Biochemist: The target is a YtkA-like domain-containing protein from Thalassotalea: MLVNCTDHKPEKTINPICIDGQSACVVEVLNNQVDLKFNQQRLVAETPFIMRVDSSNNSEIIKVTGYMEGENMYMGKIPLMFNADKEGYYEAQGFVGSCGNTGMQWRIWITVTNNAEQSETFSITVPSYLR

The starting design is a 94-residue minibinder: NKKKKKKRKKKQIKILRKLLKLMKEKYMREIKNAKDKERIKAMFKEFMFELDELMEFVEEMEASEEEIKDFKEDLEMFKEEFELITEEAKAKLN

Here is the predicted structure of the unmutated complex.
């Protein structure tokens, strides 16, 4: 059986940063400071990225879920499936589509659940670009 | 109006298929590089959790069963495929 060896390389991994145009870098949720970062300087349509969610007390956070949606006109939702990393922060692979518009704005909805089963939902906005 | 909604759903399903492909490529690569059974178990749990979240997301879409049937079948097929690959990888590490 032949294995498909075609690699889909994401952009080079960089230290996660709060990117230009991101509406908030830190959000207070469930008595935690939650840092929101990306492993790329810009989100480019059709190019996978990783979003990192890092809480001031990651041991108290048991679940992070989220999705992205177009802020102005685009109707589709794009799920962000977070998993805890070995260091305790959460990462999800993300992907945004193109609809022919330059400078799309995306709203990212995040829900955080702690070990007392309390949940809180918040959102930020980020831009994306065409290649 | 009906055409516009169908076009948006079709585009969203295409994006979800791309995400599923990216997920599969990631976990196939990582399981090949796993060095112990505990890491393989962790990756299996992570992948199944992500597939369950994706299925829940798809079930909440405003789409008919007809519109998403093929995607759901592909998702189940990937679950079965990864289960087999996981068992093979664990067997190699005896």

Where do they meet?

Structural biologist: Binder helix 1 runs along target G76 to P79 and reaches target F95 and P48. Helix 2 lies against target Y67, K77, P79, M81 and N83. Every structure and binding outcome here is computed, not measured. Each trial edits the best binder so far, the incumbent.

Biochemist: Does I15V/E46Q damage binding?

Structural biologist: No, predicted binding improves greatly, and this becomes the incumbent. On helix 1, V15 keeps isoleucine's contact with target I78 and adds F95. On helix 2, Q46 still rests against target N83 and now hydrogen-bonds to it. Either edit could be responsible.

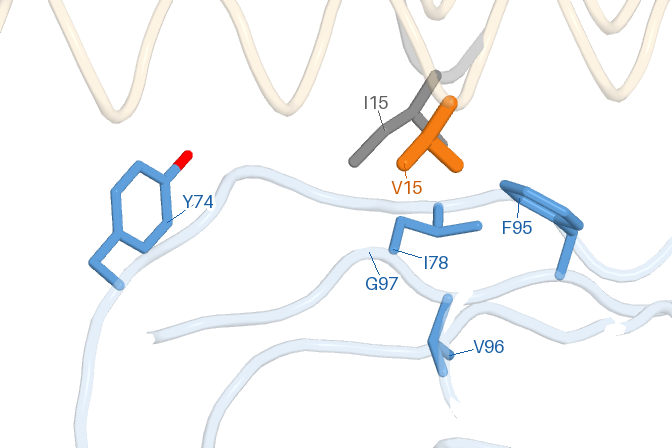
I15V near target I78 and F95, with the old side chain gray, the new one orange and target residues blue. Throughout, dashed lines are the polar contacts of just the one model drawn; only those that persist from model to model count as bonds in the text.

Biochemist: After R8A/Q12M/Q46L, how well does it bind?

Structural biologist: Probably far less well, with no reliable pose. In the incumbent, R8 and Q12 hydrogen-bond to the target backbone at Y74 and K77, and Q46 to target N83. None of the new side chains can supply those bonds, which may explain the loss.

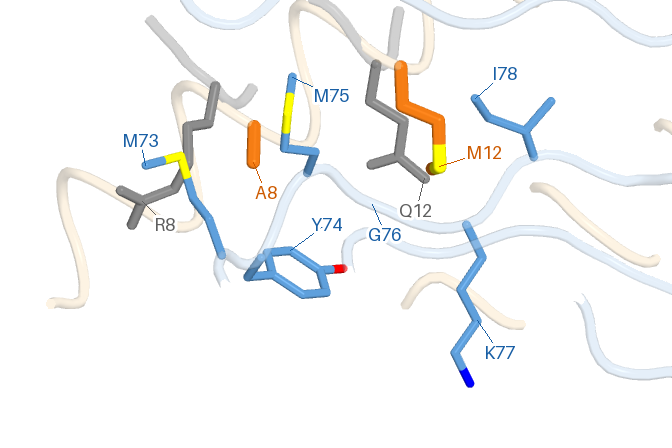
Q12M and R8A beside target M73 to I78.

Biochemist: Is binding lower or higher with L54V/F57M?

Structural biologist: Much lower by prediction, and the placement is uncertain. On helix 2, L54 touches target M81, while F57 spreads over target Y67, K77 and P79. Shortening one and removing the other's ring plausibly leaves that surface poorly covered.

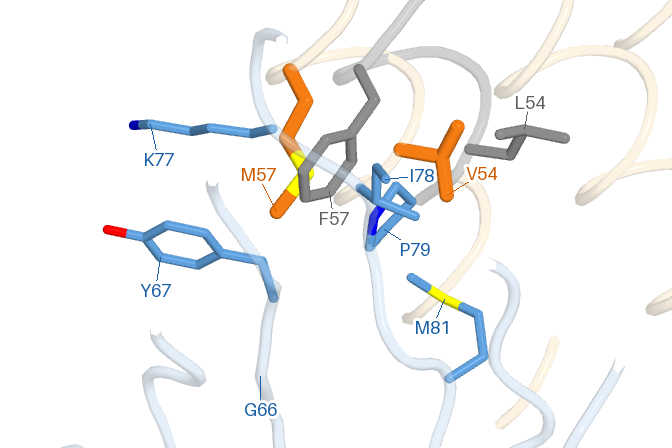
F57M and L54V near target Y67, K77, P79 and M81.

Biochemist: Does L22E/K26R/E50F hurt?

Structural biologist: Yes, modelled binding suffers badly, leaving no trustworthy pose. L22E puts a charge where leucine meets target P48, Q93 and F95, and E50F removes the group that hydrogen-bonds to target N83. Both look costly, whereas K26 only grazes that asparagine.

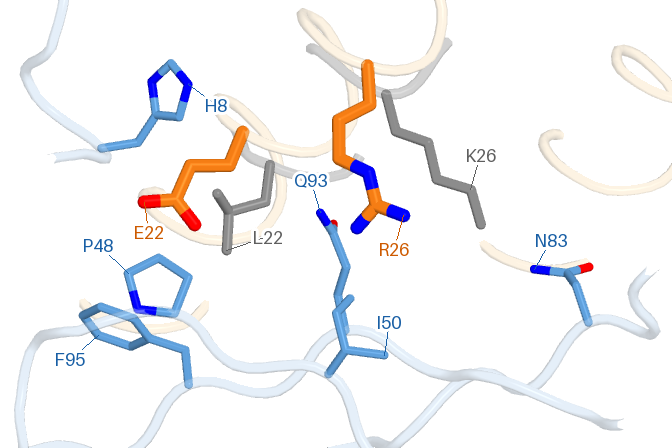
K26R and L22E overlaid on the incumbent's pose, near target P48, N83, Q93 and F95.

Biochemist: How does it fare after K11N/L54M?

Structural biologist: Probably about as well, so the incumbent stays. Like lysine, N11 touches target M75 and bonds to the S98 backbone, and M54 keeps leucine's contact with target M81. Binder F49 gains target K63, but the hydrogen bonds to target N83 disappear.

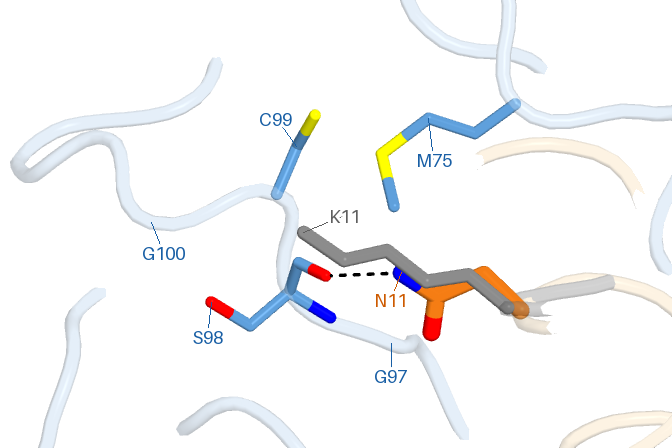
K11N near target M75 and S98.

Biochemist: Lower or higher with K11I/K14R?

Structural biologist: Higher in the prediction, and both edits carry forward. I11 gives up the bond to target S98 but nestles against target M75, G97 and C99, a patch that suits a greasy side chain. K14 has no steady partner, whereas R14 forms a salt bridge with target E46. Their shares of the gain can't be separated.

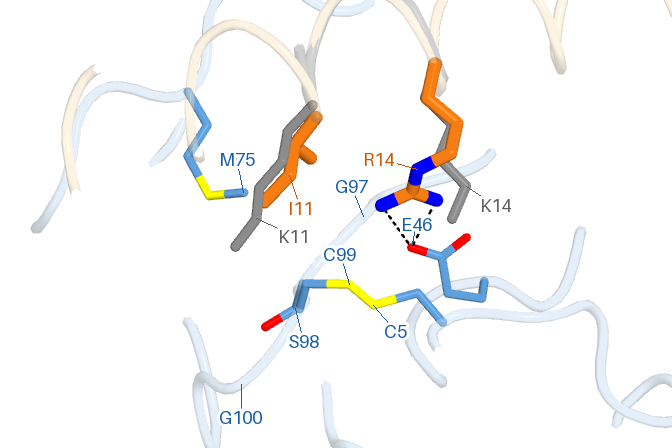
K11I and K14R near target E46, M75, G97 and C99.

Biochemist: Does L54F/E60Q/E62R weaken binding?

Structural biologist: No, computed binding is stable, and the incumbent stands. F54 settles onto target P79 and M81, which leucine only brushes here, without evident benefit. Binder position 60 still skims target K77, and 62 still touches target Y74, despite their altered charges.

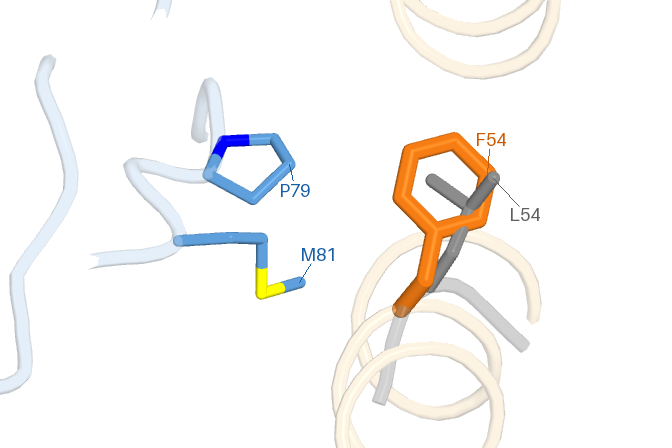
L54F beside target P79 and M81.

Biochemist: How well does it bind after K18R/F57Q?

Structural biologist: Probably much less well, and no dependable pose emerges. K18 lies against target F95, which arginine could plausibly do too. I suspect F57Q more, since a polar amide is a poor substitute for a ring against target Y67 and P79.

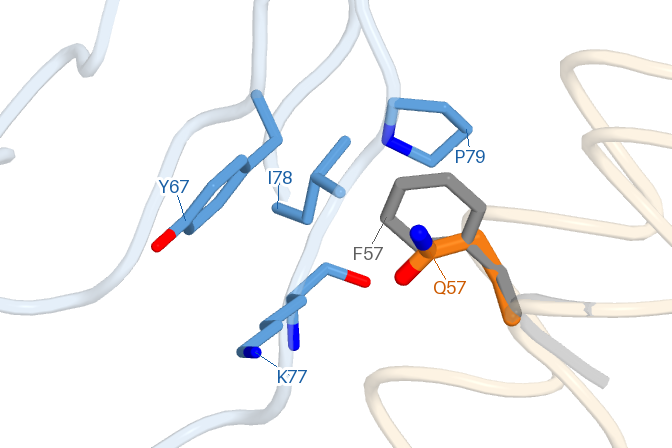
F57Q overlaid on the incumbent's pose, near target Y67, K77 and P79.

Biochemist: Which way does L22N/E53D move binding?

Structural biologist: Sharply down in the model, with the pose unresolved. L22 rests on target P48, and E53, on helix 2, rests on target M81. Both replacements bring polar atoms closer to the helix and offer less hydrocarbon to these nonpolar partners, a likely handicap.

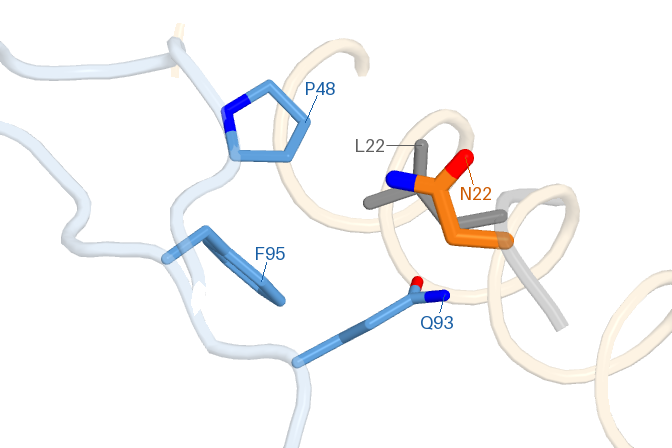
L22N near target P48, Q93 and F95.

Biochemist: Is Q12N/L19R/L22K damaging?

Structural biologist: Yes, predicted binding drops steeply, with no convincing placement. L19 covers target P79 and F95, and L22 covers P48, so burying charges there is probably expensive. N12 also has less reach than the glutamine that touches target G76.

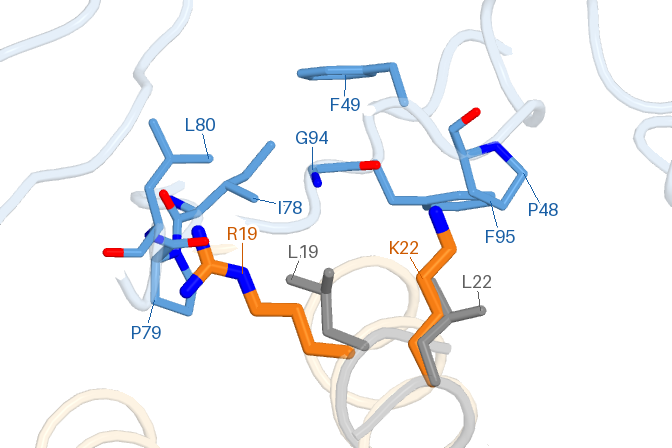
L19R and L22K overlaid on the incumbent's pose, near target P48, P79 and F95.

Biochemist: And after I11L/K18E/F57L?

Structural biologist: It probably binds far less well. L11 keeps target M75 and G97 but trades C99 for S98. E18 still touches target F95, though its negative charge may be unwelcome near target E46. L57 keeps target K77 and P79 but loses Y67, again suggesting that the ring matters.

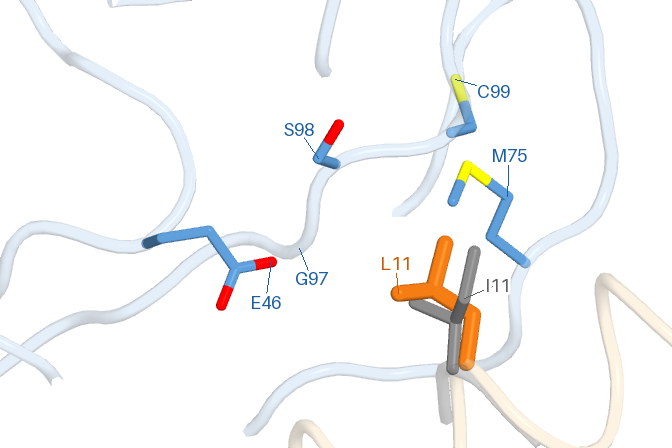
I11L near target M75, G97, S98 and C99.

Biochemist: Lower or higher with V15I/K18L?

Structural biologist: Much lower, as modelled. I15 keeps target I78 but exchanges F95 for G97, which binder I11 stops touching. L18 meets target F95 just as lysine does. The extra carbon at 15 may disturb a close fit, though the lost lysine could matter too.

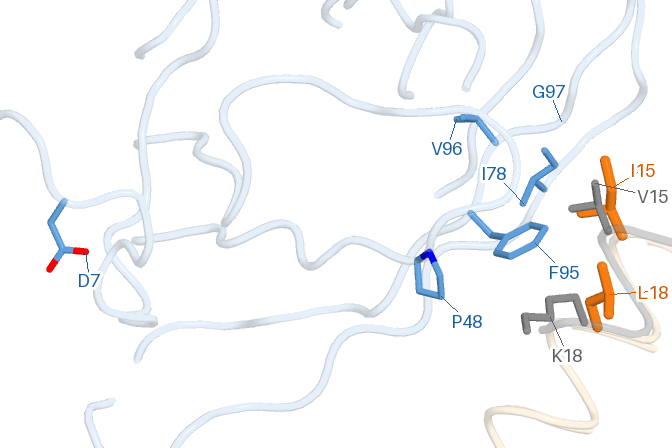
V15I and K18L near target I78, F95 and G97.

Biochemist: Does V15H/E53A harm binding?

Structural biologist: Yes, severely in the prediction. H15 still touches target I78 and F95, and A53 still touches target M81. However, binder I11 loses target G97, and Q46 its bond to target N83. Histidine may be too bulky and polar here, and alanine may cover too little.

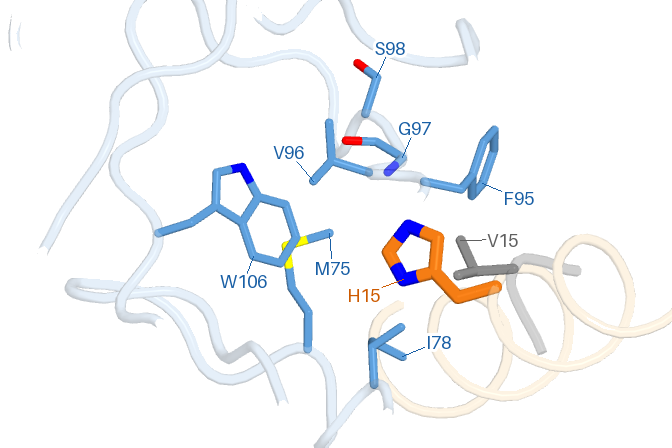
V15H near target I78, F95 and G97.

Biochemist: How does it bind after K26I/E50M?

Structural biologist: Probably far less well, without a credible pose. K26 makes only glancing contact with target N83 and Q93. E50 leans on target M81 and hydrogen-bonds to N83. Methionine could manage the leaning but is poor at the bonding, so, as with phenylalanine, I suspect the missing polar tip.

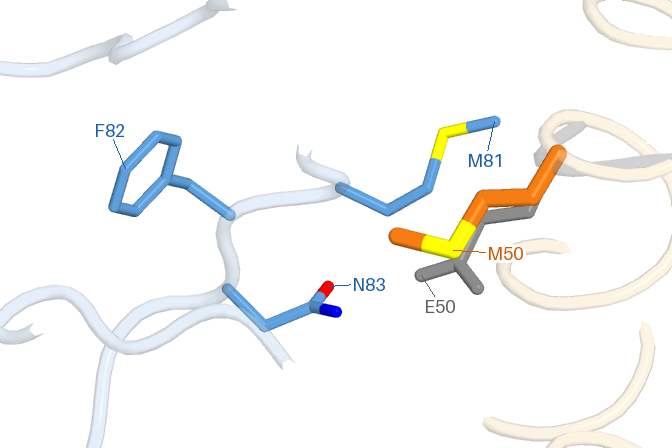
E50M overlaid on the incumbent's pose, beside target M81, F82 and N83.

Biochemist: Is binding lower or higher with R8A/R39Y/E50N?

Structural biologist: Neither; it is predicted to be essentially the same, so nothing carries forward. N50 preserves both of glutamate's interactions, suggesting that the charge is dispensable. Position 8 moves from target M73 to Y74 and M75, and neither residue at 39 has a steady target contact. Binder Q46 switches its bond from target N83 to the A84 backbone.

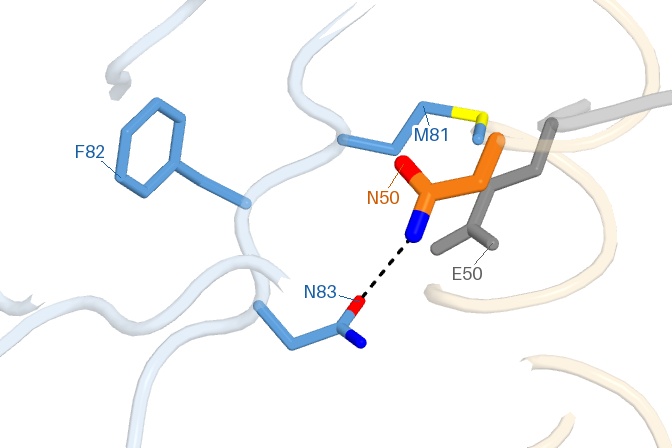
E50N beside target M81, F82 and N83.

Biochemist: Does K18V/L19Y set binding back?

Structural biologist: Yes, computed binding suffers. V18 retains target F95. Y19 adds target I78 and G94 to leucine's contacts and bonds to the backbone of P79 and F95. Yet binder I11 loses target G97, and Q46 and E50 lose their bonds to target N83. The larger ring may gain locally while unsettling the rest.

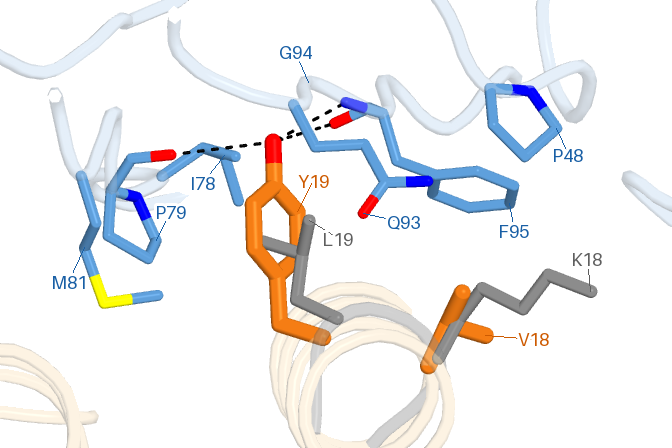
L19Y and K18V near target I78, P79, G94 and F95.

Biochemist: What happens after R8G/Q12T/K18R?

Structural biologist: It probably binds much less well, and the pose shifts. R18 keeps target F95 and adds a salt bridge and backbone bond to target E46, while binder K9 pairs with target E69. But G8 and T12 no longer hold target M73 and G76, and I11 leaves its patch. That end of helix 1 seems to lose its anchoring.

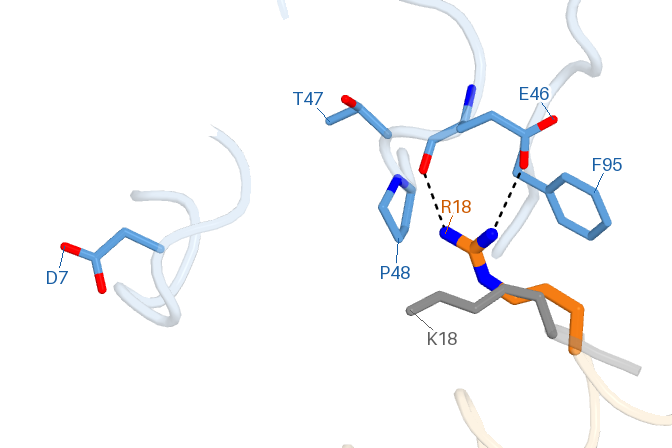
K18R near target E46 and F95.

Biochemist: Lower or higher with Q12V/L22F?

Structural biologist: Far lower by prediction. V12 touches target M75 in place of G76. F22 keeps target P48 and adds Q93 and F95, and binder K18 gains a salt bridge to target E46. These contacts don't explain the drop, although every replacement of Q12 or L22 so far accompanies a large loss.

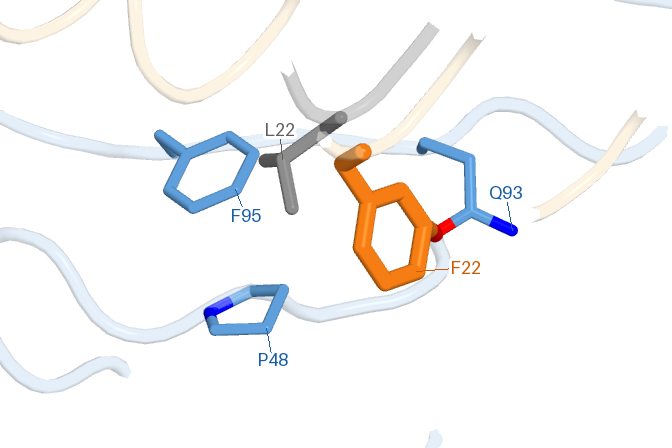
L22F near target P48, Q93 and F95.

Biochemist: Does K41D/E50N/E53I damage binding?

Structural biologist: No, predicted binding improves, and this becomes the incumbent. N50 keeps target M81 and the N83 bond, and adds a bond to the F82 backbone. I53 replaces a charged side chain with a hydrophobic one against target M81, which binder L19 and M23 now touch too. Q46 loses its N83 bond, and position 41 has no steady target contact either way. Since E50N appears earlier without a net gain, I suspect I53 helps, but no trial isolates it.

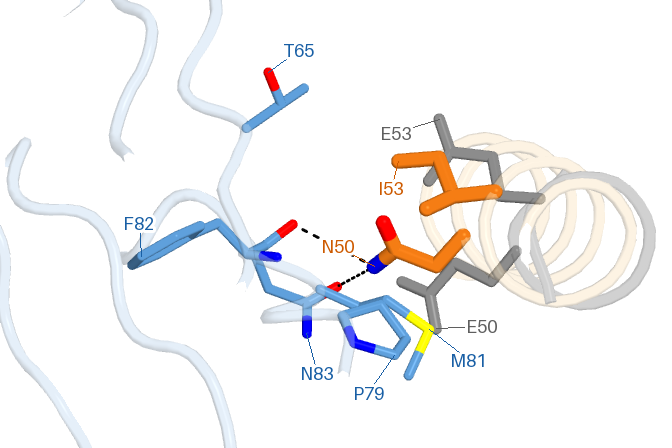
E50N and E53I near target M81, F82 and N83.

Biochemist: Which design is best overall?

Structural biologist: That one, carrying K11I/K14R/I15V/K41D/E46Q/E50N/E53I. It has a confidently modelled interface and is predicted to bind far better than the start.

Its sequence is: NKKKKKKRKKIQIRVLRKLLKLMKEKYMREIKNAKDKERIDAMFKQFMFNLDILMEFVEEMEASEEEIKDFKEDLEMFKEEFELITEEAKAKLN

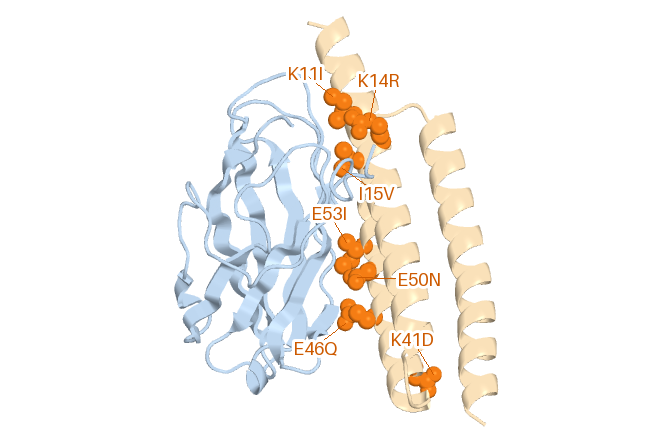
The final complex, with the target pale blue, the binder pale orange and side chains that differ from the start as orange spheres.

Biochemist: So what does this target want from a binder?

Structural biologist: Edits come in groups, so each preference is an inference. On helix 1, the predictions favor isoleucine at 11 against target M75, G97 and C99, a small valine at 15 against I78 and F95, and leucines at 19 and 22 over P79, F95 and P48. Around them, they favor Q12 reaching the target's K77 backbone, R14 pairing with target E46, and K18 lying on target F95.

On helix 2, they favor an aromatic ring at 57 across target Y67, K77 and P79, a hydrophobic side chain at 53 on target M81, and polar groups at 46 and 50 beside target N83, with 50 hydrogen-bonding to it. Position 54 tolerates leucine, methionine or phenylalanine.

They disfavor charges or larger rings at 19 and 22, extra bulk at 15, nonpolar residues at 50, and replacing Q12, K18 or F57, even when the replacement adds contacts.